# A minibinder against ribosomal RNA large subunit methyltransferase H

The binder covers an exposed β-strand of ribosomal RNA large subunit methyltransferase H from Bacillota, along with the helices beside it. This surface offers backbone for strand pairing, hydrophobic patches of leucine and isoleucine, and many lysines.

Target sequence: MYNINIICIGKLKERYLTEACGEYLKRLNAYCSIKIIELDEYRITKSHEADIKTAVKIEGERIIKKIPPASFTIGMFIDGKQLSSSAFADKISKTALNKSSTINFIIGGSYGLSDNVRKVCDEIISLSPMTFPHQLFRIILLEQLYRAFTILNGGSYHK

Starting binder, 91 residues: RLLELLREFEELGVRARLQVYVFPDGSFRLSLKVRMRDDDEEATVTFFLYNDPPFTEGDIERVMEELLERALEFVEEHRRREERRRRRRRR

A model of the two together, with the target as the first chain:
């Protein structure tokens, strides 16, 4: 029914993150088919502005190549539209009904996402104006997806 | 059916790793990690399927077959898109 792709940069480097991810994926299994597409980080040795721009551009190109056809793509950007849990759930259900049951969520690496990624997104959403490490953000997104599905299915998880 | 799926996977030339996790409640997860190469870049795609207790002798095989089928479909579609993209570049 729902096909969810998480397209993200880098691997989870800590056991507690992989375990948390696994728990949410188990819970999500009741509501959707989900897969995680992990792409290589572009490594830089110095954090000069030009090097950062190159890194996010190359990572963006990697991301764009993995976006499946006939899908709806949501970019996770700090300056994106902020939604309540109920509005996020509503967005997911309406997208599946009116656009595509294949929904992609894009998470950038350490330096964020490039403008070329923004241009291919059908929508830009922010979970918070606060900054989170991108590996932890993956867990946060999975939790919010689970919460959204419980709302859609009349569960009591969201209070 | 499993051997057929594995041979199709081998023909695609991608590397894959299957992991089995058993949880305290007796459920299990099969995770298939597929490494895909685009030009000089590598992507890891992970597919998941879960089976809740109680389970029978054939449940592990069934879940493995479904997982491999999902992965095969994804890899084949990705290969078709890359081939189409490369042909446009040569023209």
């Amino acid at each position: 029914m729902y096909n969810i792709n998480i397209i993200c940069i880098g691997k989870l480097k800590e056991r507690y993150l992989t375990e948390a991810c696994g728990e949410y994926l188990k819970r999500l299994n009741a509501y959707c088919s989900i897969k995680i597409i992990e792409l290589d980080e572009y490594r830089i040795t110095k954090s000069h502005e030009a090097d950062i721009k190159t890194a996010v551009k190359i990572e963006g190109e990697r991301i764009i190549k993995k976006i499946p056809p006939a899908s709806f793509t949501i970019g996770m950007f700090i300056d994106g539209k902020q939604l309540s849990s109920s509005a996020f759930a509503d967005k997911i259900s309406k997208t599946a009904l009116n656009k595509s049951s294949t929904i992609n969520f894009i998470i950038g690496g350490s330096y964020g996402l490039s403008d070329n990624v923004r241009k291919v997104c059908d929508e830009i959403i922010s979970l918070s104006p606060m900054t989170f490490p991108h590996q932890l953000f993956r867990i946060i997104l999975l939790e919010q997806l689970y919460r959204a599905f419980t709302i859609l299915n009349g569960g009591s998880y969201h209070k | 059916r499993l051997l057929e799926l594995l041979r199709e996977f081998e023909e695609l030339g991608v590397r894959a790793r299957l992991q089995v996790y058993v949880f305290p409640d007796g459920s299990f997860r099969l995770s298939l990690k597929v490494r895909m190469r685009d030009d000089d870049e590598e992507a890891t795609v992970t597919f998941f399927l879960y089976n809740d207790p109680p389970f029978t002798e054939g449940d592990i095989e069934r879940v493995m077959e479904e997982l491999l089928e999902r992965a095969l479909e994804f890899v084949e579609e990705h290969r078709r898109r890359e081939e189409r993209r490369r042909r446009r570049r040569r023209r």

The binder's third strand pairs with the target's strand, Thr44 opposite target Glu38 and Thr46 opposite target Ile36. Its second helix reaches across to target Lys65 and Lys66. All structures and effects described here are computed predictions, and none has been confirmed by experiment. Each mutant makes replacements in the working design, meaning the best binder so far, and is compared with it.

## 1. His78Asp

His78Asp, in the second helix, is predicted to stabilize the complex greatly. Histidine rests against target Lys66; aspartate keeps that contact and adds a salt bridge. The charge pairing probably explains the gain, even though binder Asp38 loses its own bridge to that lysine. This mutant becomes the working design.

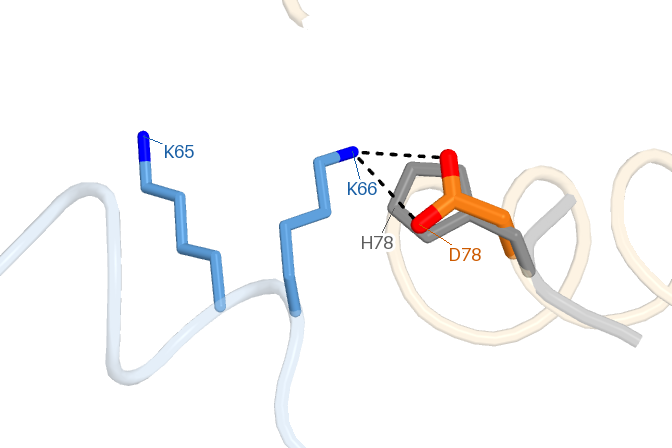
His78Asp beside target Lys65 and Lys66, with the old side chain gray, the new one orange and target residues blue. Only one of the repeated predictions is pictured each time, with dashes for its possible hydrogen bonds; some don't hold up in repeat predictions, and the text doesn't count them.

## 2. Thr46Ser

Thr46Ser, in the third strand, is predicted to destabilize the complex. Backbone pairing with target Ile36 survives and binder Asp38 regains its bridge to target Lys66, but binder Thr44 loses its hydrogen bond to target Lys11. Serine's weaker preference for strands may contribute. Threonine stays.

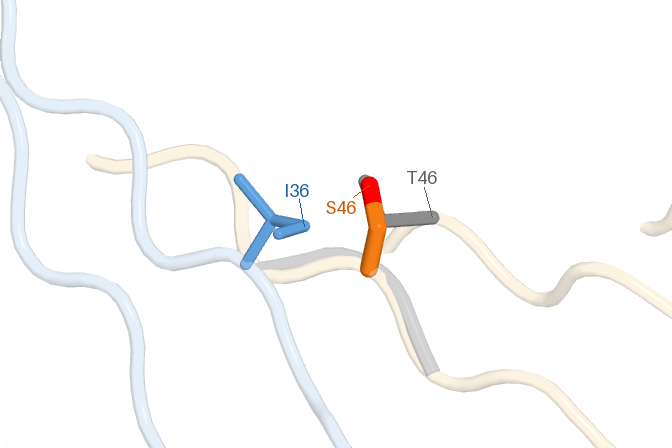
Thr46Ser opposite target Ile36.

## 3. Phe48Leu

With Phe48Leu, further along that strand, the predicted complex is less stable. Phenylalanine covers target Leu25 and Ile36, whereas leucine reaches only Leu25, apparently too small to span the patch. Hydrogen bonds from binder Glu42 and Tyr50 also disappear, and the replacement is dropped.

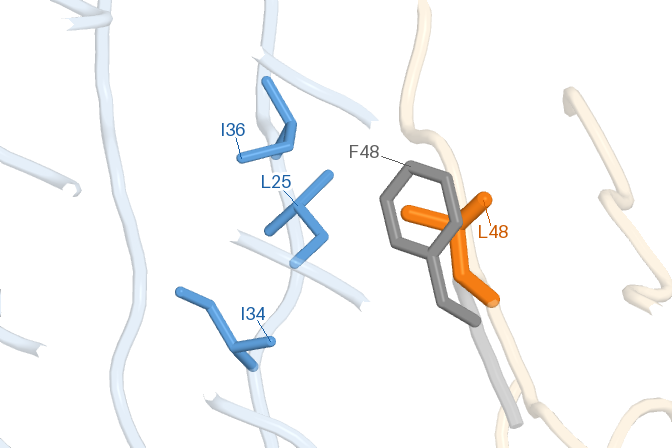
Phe48Leu with target Leu25, Ile34 and Ile36.

## 4. Glu42Pro

Glu42Pro, early in the third strand, is predicted to destabilize the complex severely. The glutamate's backbone hydrogen-bonds to target Asp40, despite their like charges. The mutant cannot be placed reliably on the target, perhaps because proline lacks an amide hydrogen and distorts strands.

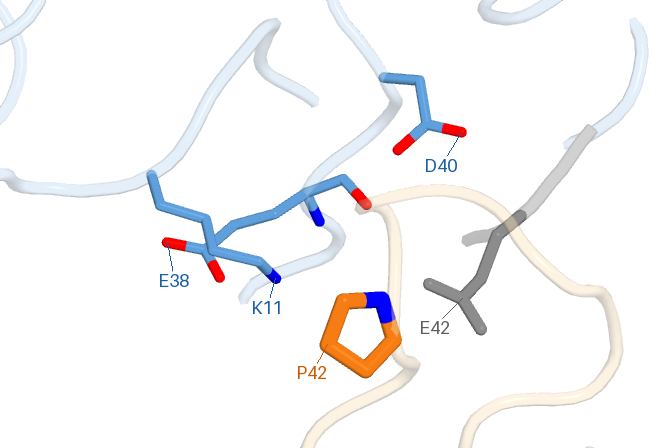
Glu42Pro overlaid on the earlier pose, with target Lys11, Glu38 and Asp40.

## 5. Phe48His

A large destabilization is predicted for Phe48His. No dependable binding mode emerges, so the new contacts are unknown. Histidine's smaller, polar ring is probably a poor substitute for phenylalanine against target Leu25 and Ile36.

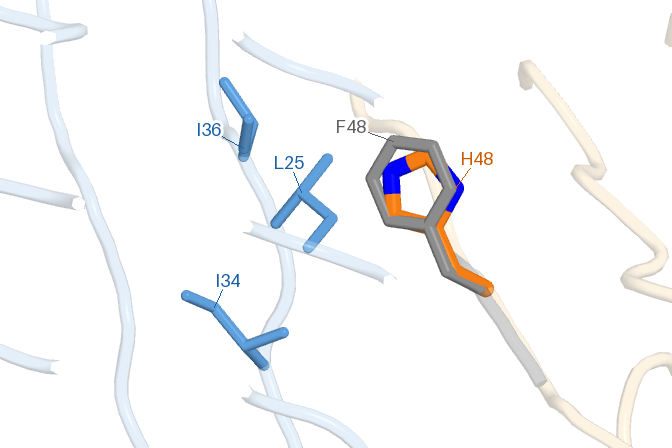
Phe48His overlaid on the earlier pose, with target Leu25, Ile34 and Ile36.

## 6. Tyr50Arg

Tyr50Arg, late in the third strand, is predicted to destabilize the complex strongly. Tyrosine lies against target Leu25, Lys26 and Asn29 and hydrogen-bonds to the Lys26 backbone. The mutant's placement is uncertain, but losing the ring and bringing positive charge near a lysine are both plausible costs.

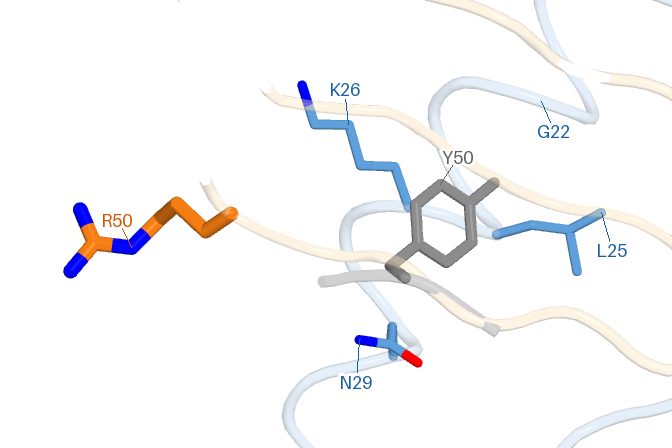
Tyr50Arg overlaid on the earlier pose, with target Gly22, Leu25, Lys26 and Asn29.

## 7. Arg81Met

Arg81Met, in the second helix, leaves predicted stability essentially unchanged. Arginine leans on target Pro69, and methionine touches Pro68 as well, suggesting that a long nonpolar chain can stand in here. The working design keeps arginine.

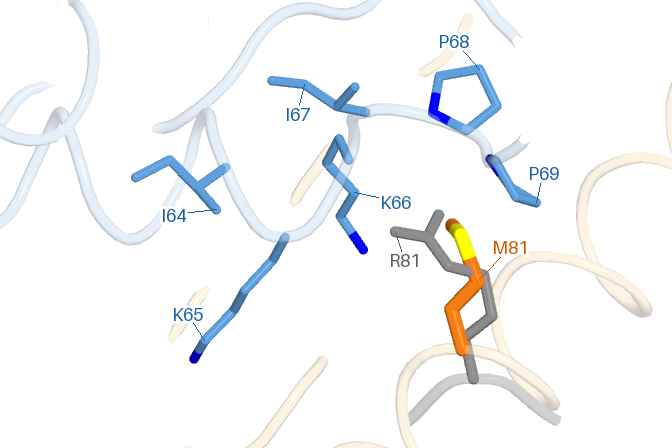
Arg81Met beside target Ile64 through Pro69.

## 8. Thr44Ile, Thr46Ser, Phe74Tyr

Together, Thr44Ile, Thr46Ser and Phe74Tyr are predicted to destabilize the complex greatly. The threonines pair with the target strand, Thr44 also bonding to target Lys11, while helical Phe74 covers target Lys35 and Ile37. A hydroxyl added to that ring could be costly to bury, but without a trustworthy structure no single replacement can be blamed.

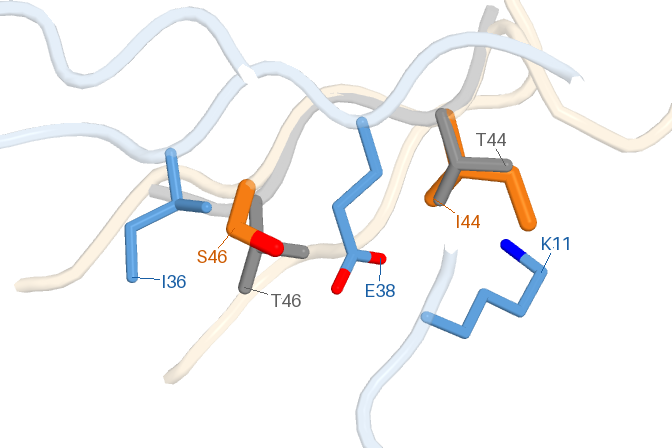
Thr44Ile and Thr46Ser overlaid on the earlier pose, with target Lys11, Ile36 and Glu38.

## 9. Asp38Ile, Phe47Ala, Asp78Tyr

The prediction for Asp38Ile, Phe47Ala and Asp78Tyr is a much less stable complex. Asp38 only grazes target Lys65, but Phe47 lies along target Lys35 and Asp78 bridges to target Lys66. The mutant has no well-defined position; removing a ring and acidic groups from this basic surface may explain why.

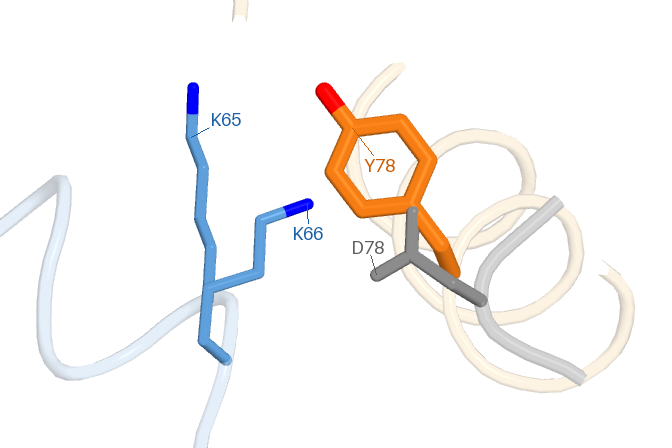
Asp78Tyr overlaid on the earlier pose, with target Lys65 and Lys66.

## 10. Phe23Trp, Glu42Asp, Phe48Trp, Arg81Ile

Combining Phe23Trp, Glu42Asp, Phe48Trp and Arg81Ile is predicted to destabilize the complex sharply. The original residues brush target Lys26, bond to Asp40, cover Leu25 and Ile36, and touch Pro69, respectively. Tryptophan may crowd the hydrophobic patch, though the modelled arrangement is too uncertain to tell.

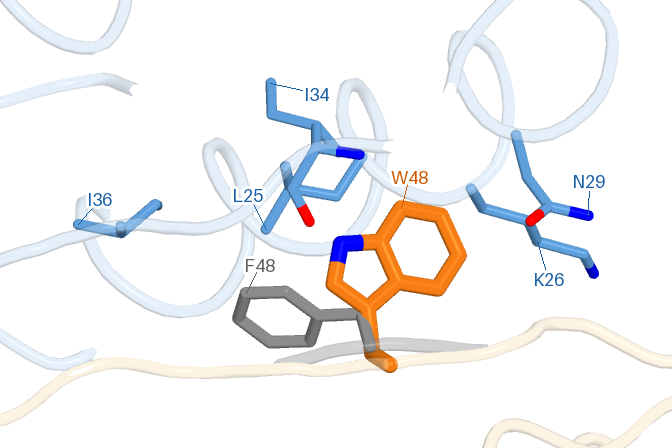
Phe48Trp overlaid on the earlier pose, with target Leu25, Lys26, Asn29, Ile34 and Ile36.

## 11. Arg29Phe, Lys33Glu, Ala43Val, Thr46Ser

Arg29Phe, Lys33Glu, Ala43Val and Thr46Ser are jointly predicted to stabilize the complex. In the second strand, Arg29 hardly reaches the target, whereas Phe29 settles against target Leu25 and Lys26. Val43 turns alanine's glancing contacts into packing with target Leu39 and Lys66. Ser46 keeps the backbone pairing, and Glu33 approaches the like charge of target Glu38.

Elsewhere, binder Asp38 and Asp39 gain salt bridges, Asp25 and Glu41 lose bridges to target lysines, and Tyr50 leaves target Leu25. The added hydrophobic packing is a plausible source of the gain, although no replacement is isolated and Thr46Ser alone was unfavorable. All four enter the working design.

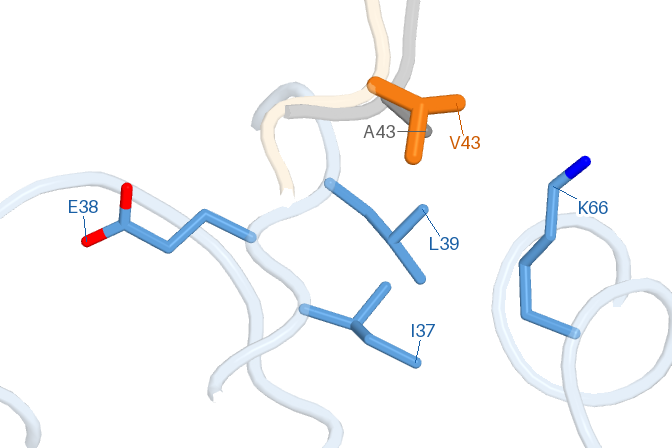
Ala43Val with target Ile37, Glu38, Leu39 and Lys66.

## 12. Glu42Pro, Phe47Tyr, Leu49Ala, Asp52Pro

With Glu42Pro, Phe47Tyr, Leu49Ala and Asp52Pro, the complex is predicted to be heavily destabilized. Leu49 and Asp52 have little or no target contact, while Glu42 bonds to target Asp40 and Phe47 rests on target Lys35. No reliable placement results, as with Glu42Pro alone, making that proline the leading suspect.

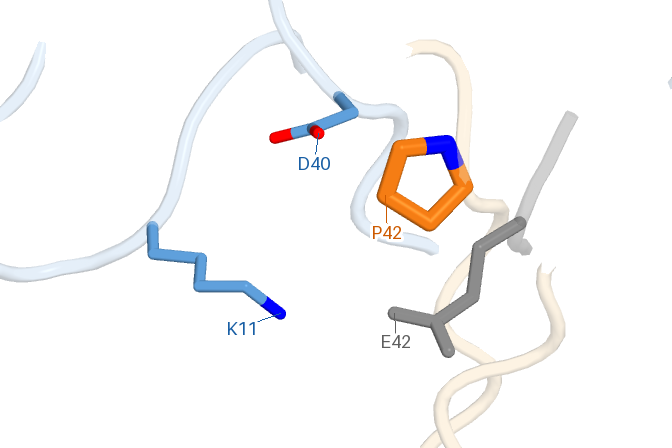
Glu42Pro near target Lys11 and Asp40.

## 13. Arg35Glu, Phe48Ser, Arg81His

The mutant carrying Arg35Glu, Phe48Ser and Arg81His is predicted to destabilize the complex. Glu35 removes a positive charge near target Lys11 but finds no steady partner. Ser48 merely skims the patch that phenylalanine covered, and His81 only brushes target Pro69. Lost packing seems to outweigh any relief of repulsion.

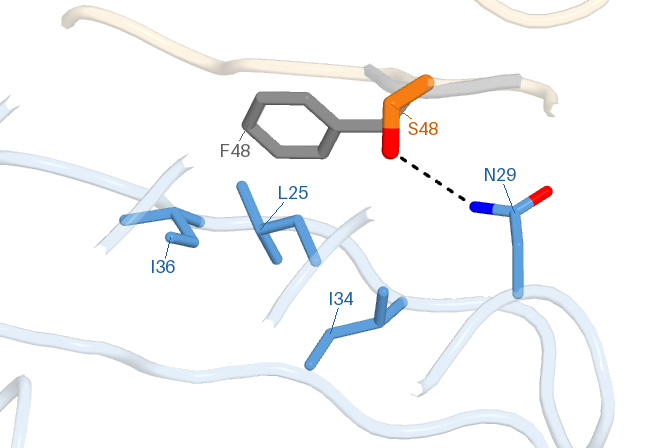
Phe48Ser with target Leu25, Asn29, Ile34 and Ile36.

## 14. Glu42Pro, Glu69Arg, Val75Ala

Severe destabilization is predicted for Glu42Pro with Glu69Arg and Val75Ala. Neither Glu69 nor Val75, both in the second helix, steadily contacts the target. The binding mode is again unresolved, consistent with proline disrupting the backbone opposite target Asp40, though effects within the helix remain possible.

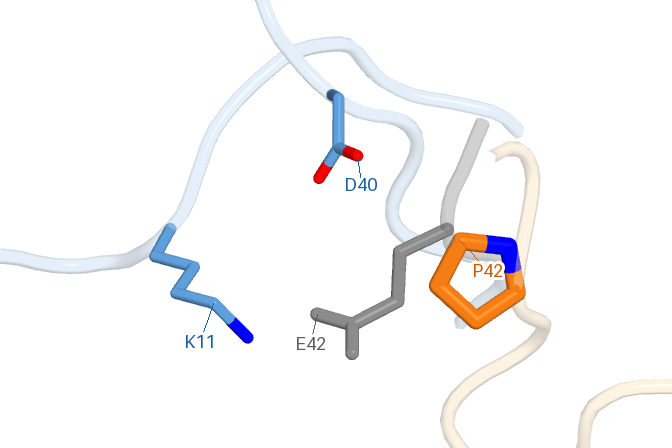
Glu42Pro beside target Lys11 and Asp40.

## 15. Phe47Tyr, Phe48Tyr, Glu82Ala

Phe47Tyr, Phe48Tyr and Glu82Ala are predicted to destabilize the complex greatly. Tyr47 still meets target Lys35, Tyr48 still covers target Leu25 and Ile36, and Ala82 gives up only a marginal contact with target Lys65. The contacts do not explain so large a loss; burying hydroxyls is one possibility.

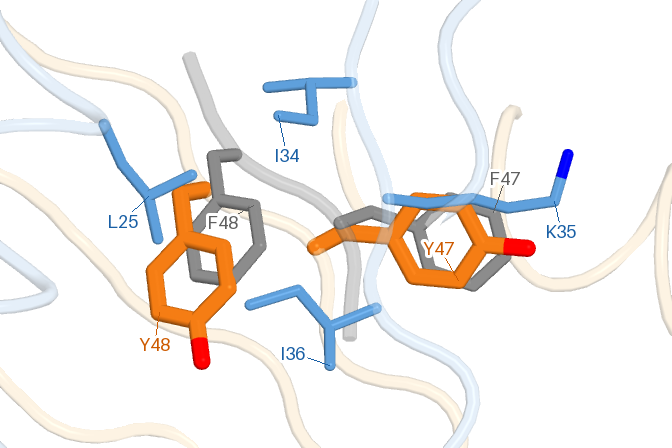
Phe48Tyr and Phe47Tyr with target Leu25, Ile34, Lys35 and Ile36.

## 16. Asp39Tyr, Glu41Leu, Leu49Glu

For Asp39Tyr, Glu41Leu and Leu49Glu, predicted stability falls steeply. Tyr39 forfeits the loop's salt bridge to target Lys65. Leu41 touches target Asp40 and Arg62 but cannot keep glutamate's bridge to the arginine. Position 49 remains at the fringe, near target Asn29, so the lost charge pairs are the likeliest cause.

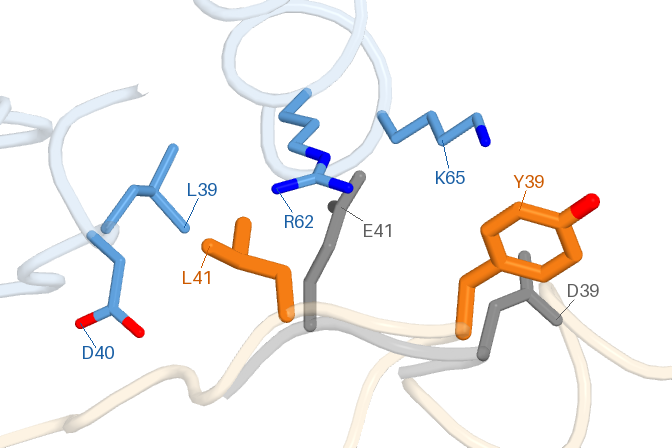
Glu41Leu and Asp39Tyr with target Leu39, Asp40, Arg62 and Lys65.

## 17. Leu2Val, Thr44Ile, Phe55Ala

Together, Leu2Val, Thr44Ile and Phe55Ala are predicted to stabilize the complex. Ile44 keeps the backbone pairing with target Glu38 and trades a hydrogen bond to target Lys11 for packing against it, which lysine's long aliphatic chain permits. Binder Glu41 takes over from Asp39 in bridging to target Lys65, Arg81 leaves target Pro69, and Arg79 nears the like charge of target Lys66.

Positions 2 and 55 have no steady target contact before or after, but could act through the fold. Thr44Ile also appeared in the unfavorable eighth mutant, so the credit remains shared. All three are kept.

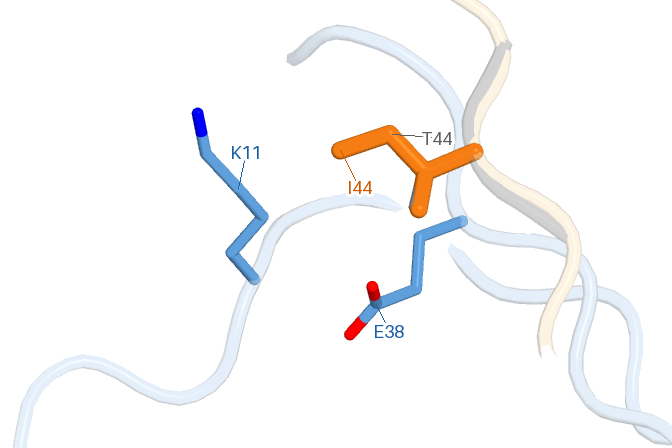
Thr44Ile with target Lys11 and Glu38.

## What the predictions favor

Mutant 17 is the best design overall, with a complex predicted to be far more stable than the starting one. It carries Leu2Val, Arg29Phe, Lys33Glu, Ala43Val, Thr44Ile, Thr46Ser, Phe55Ala and His78Asp.

Final sequence: RVLELLREFEELGVRARLQVYVFPDGSFFLSLEVRMRDDDEEVIVSFFLYNDPPATEGDIERVMEELLERALEFVEEDRRREERRRRRRRR

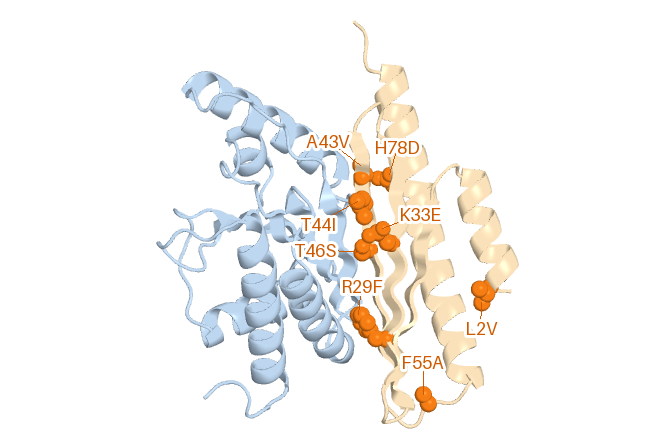
The final complex, with the target pale blue, the binder pale orange and side chains that differ from the start as orange spheres.

The predictions favor a regular binder strand whose backbone at positions 42, 44 and 46 meets target Asp40, Glu38 and Ile36. Around it they favor hydrophobic and aromatic side chains, most clearly Phe48 over target Leu25 and Ile36, and Tyr50 against target Lys26 and Asn29. Binder Phe29, Val43 and Ile44 fit this pattern, though their support comes only from combinations.

The target's basic patch of Arg62, Lys65 and Lys66 favors acidic partners: above all binder Asp78, and probably Asp38, Asp39 and Glu41. Position 81 accepts arginine or methionine. The predictions argue against proline at 42, smaller or more polar side chains at 48, arginine at 50, and removing the acids that face the basic patch.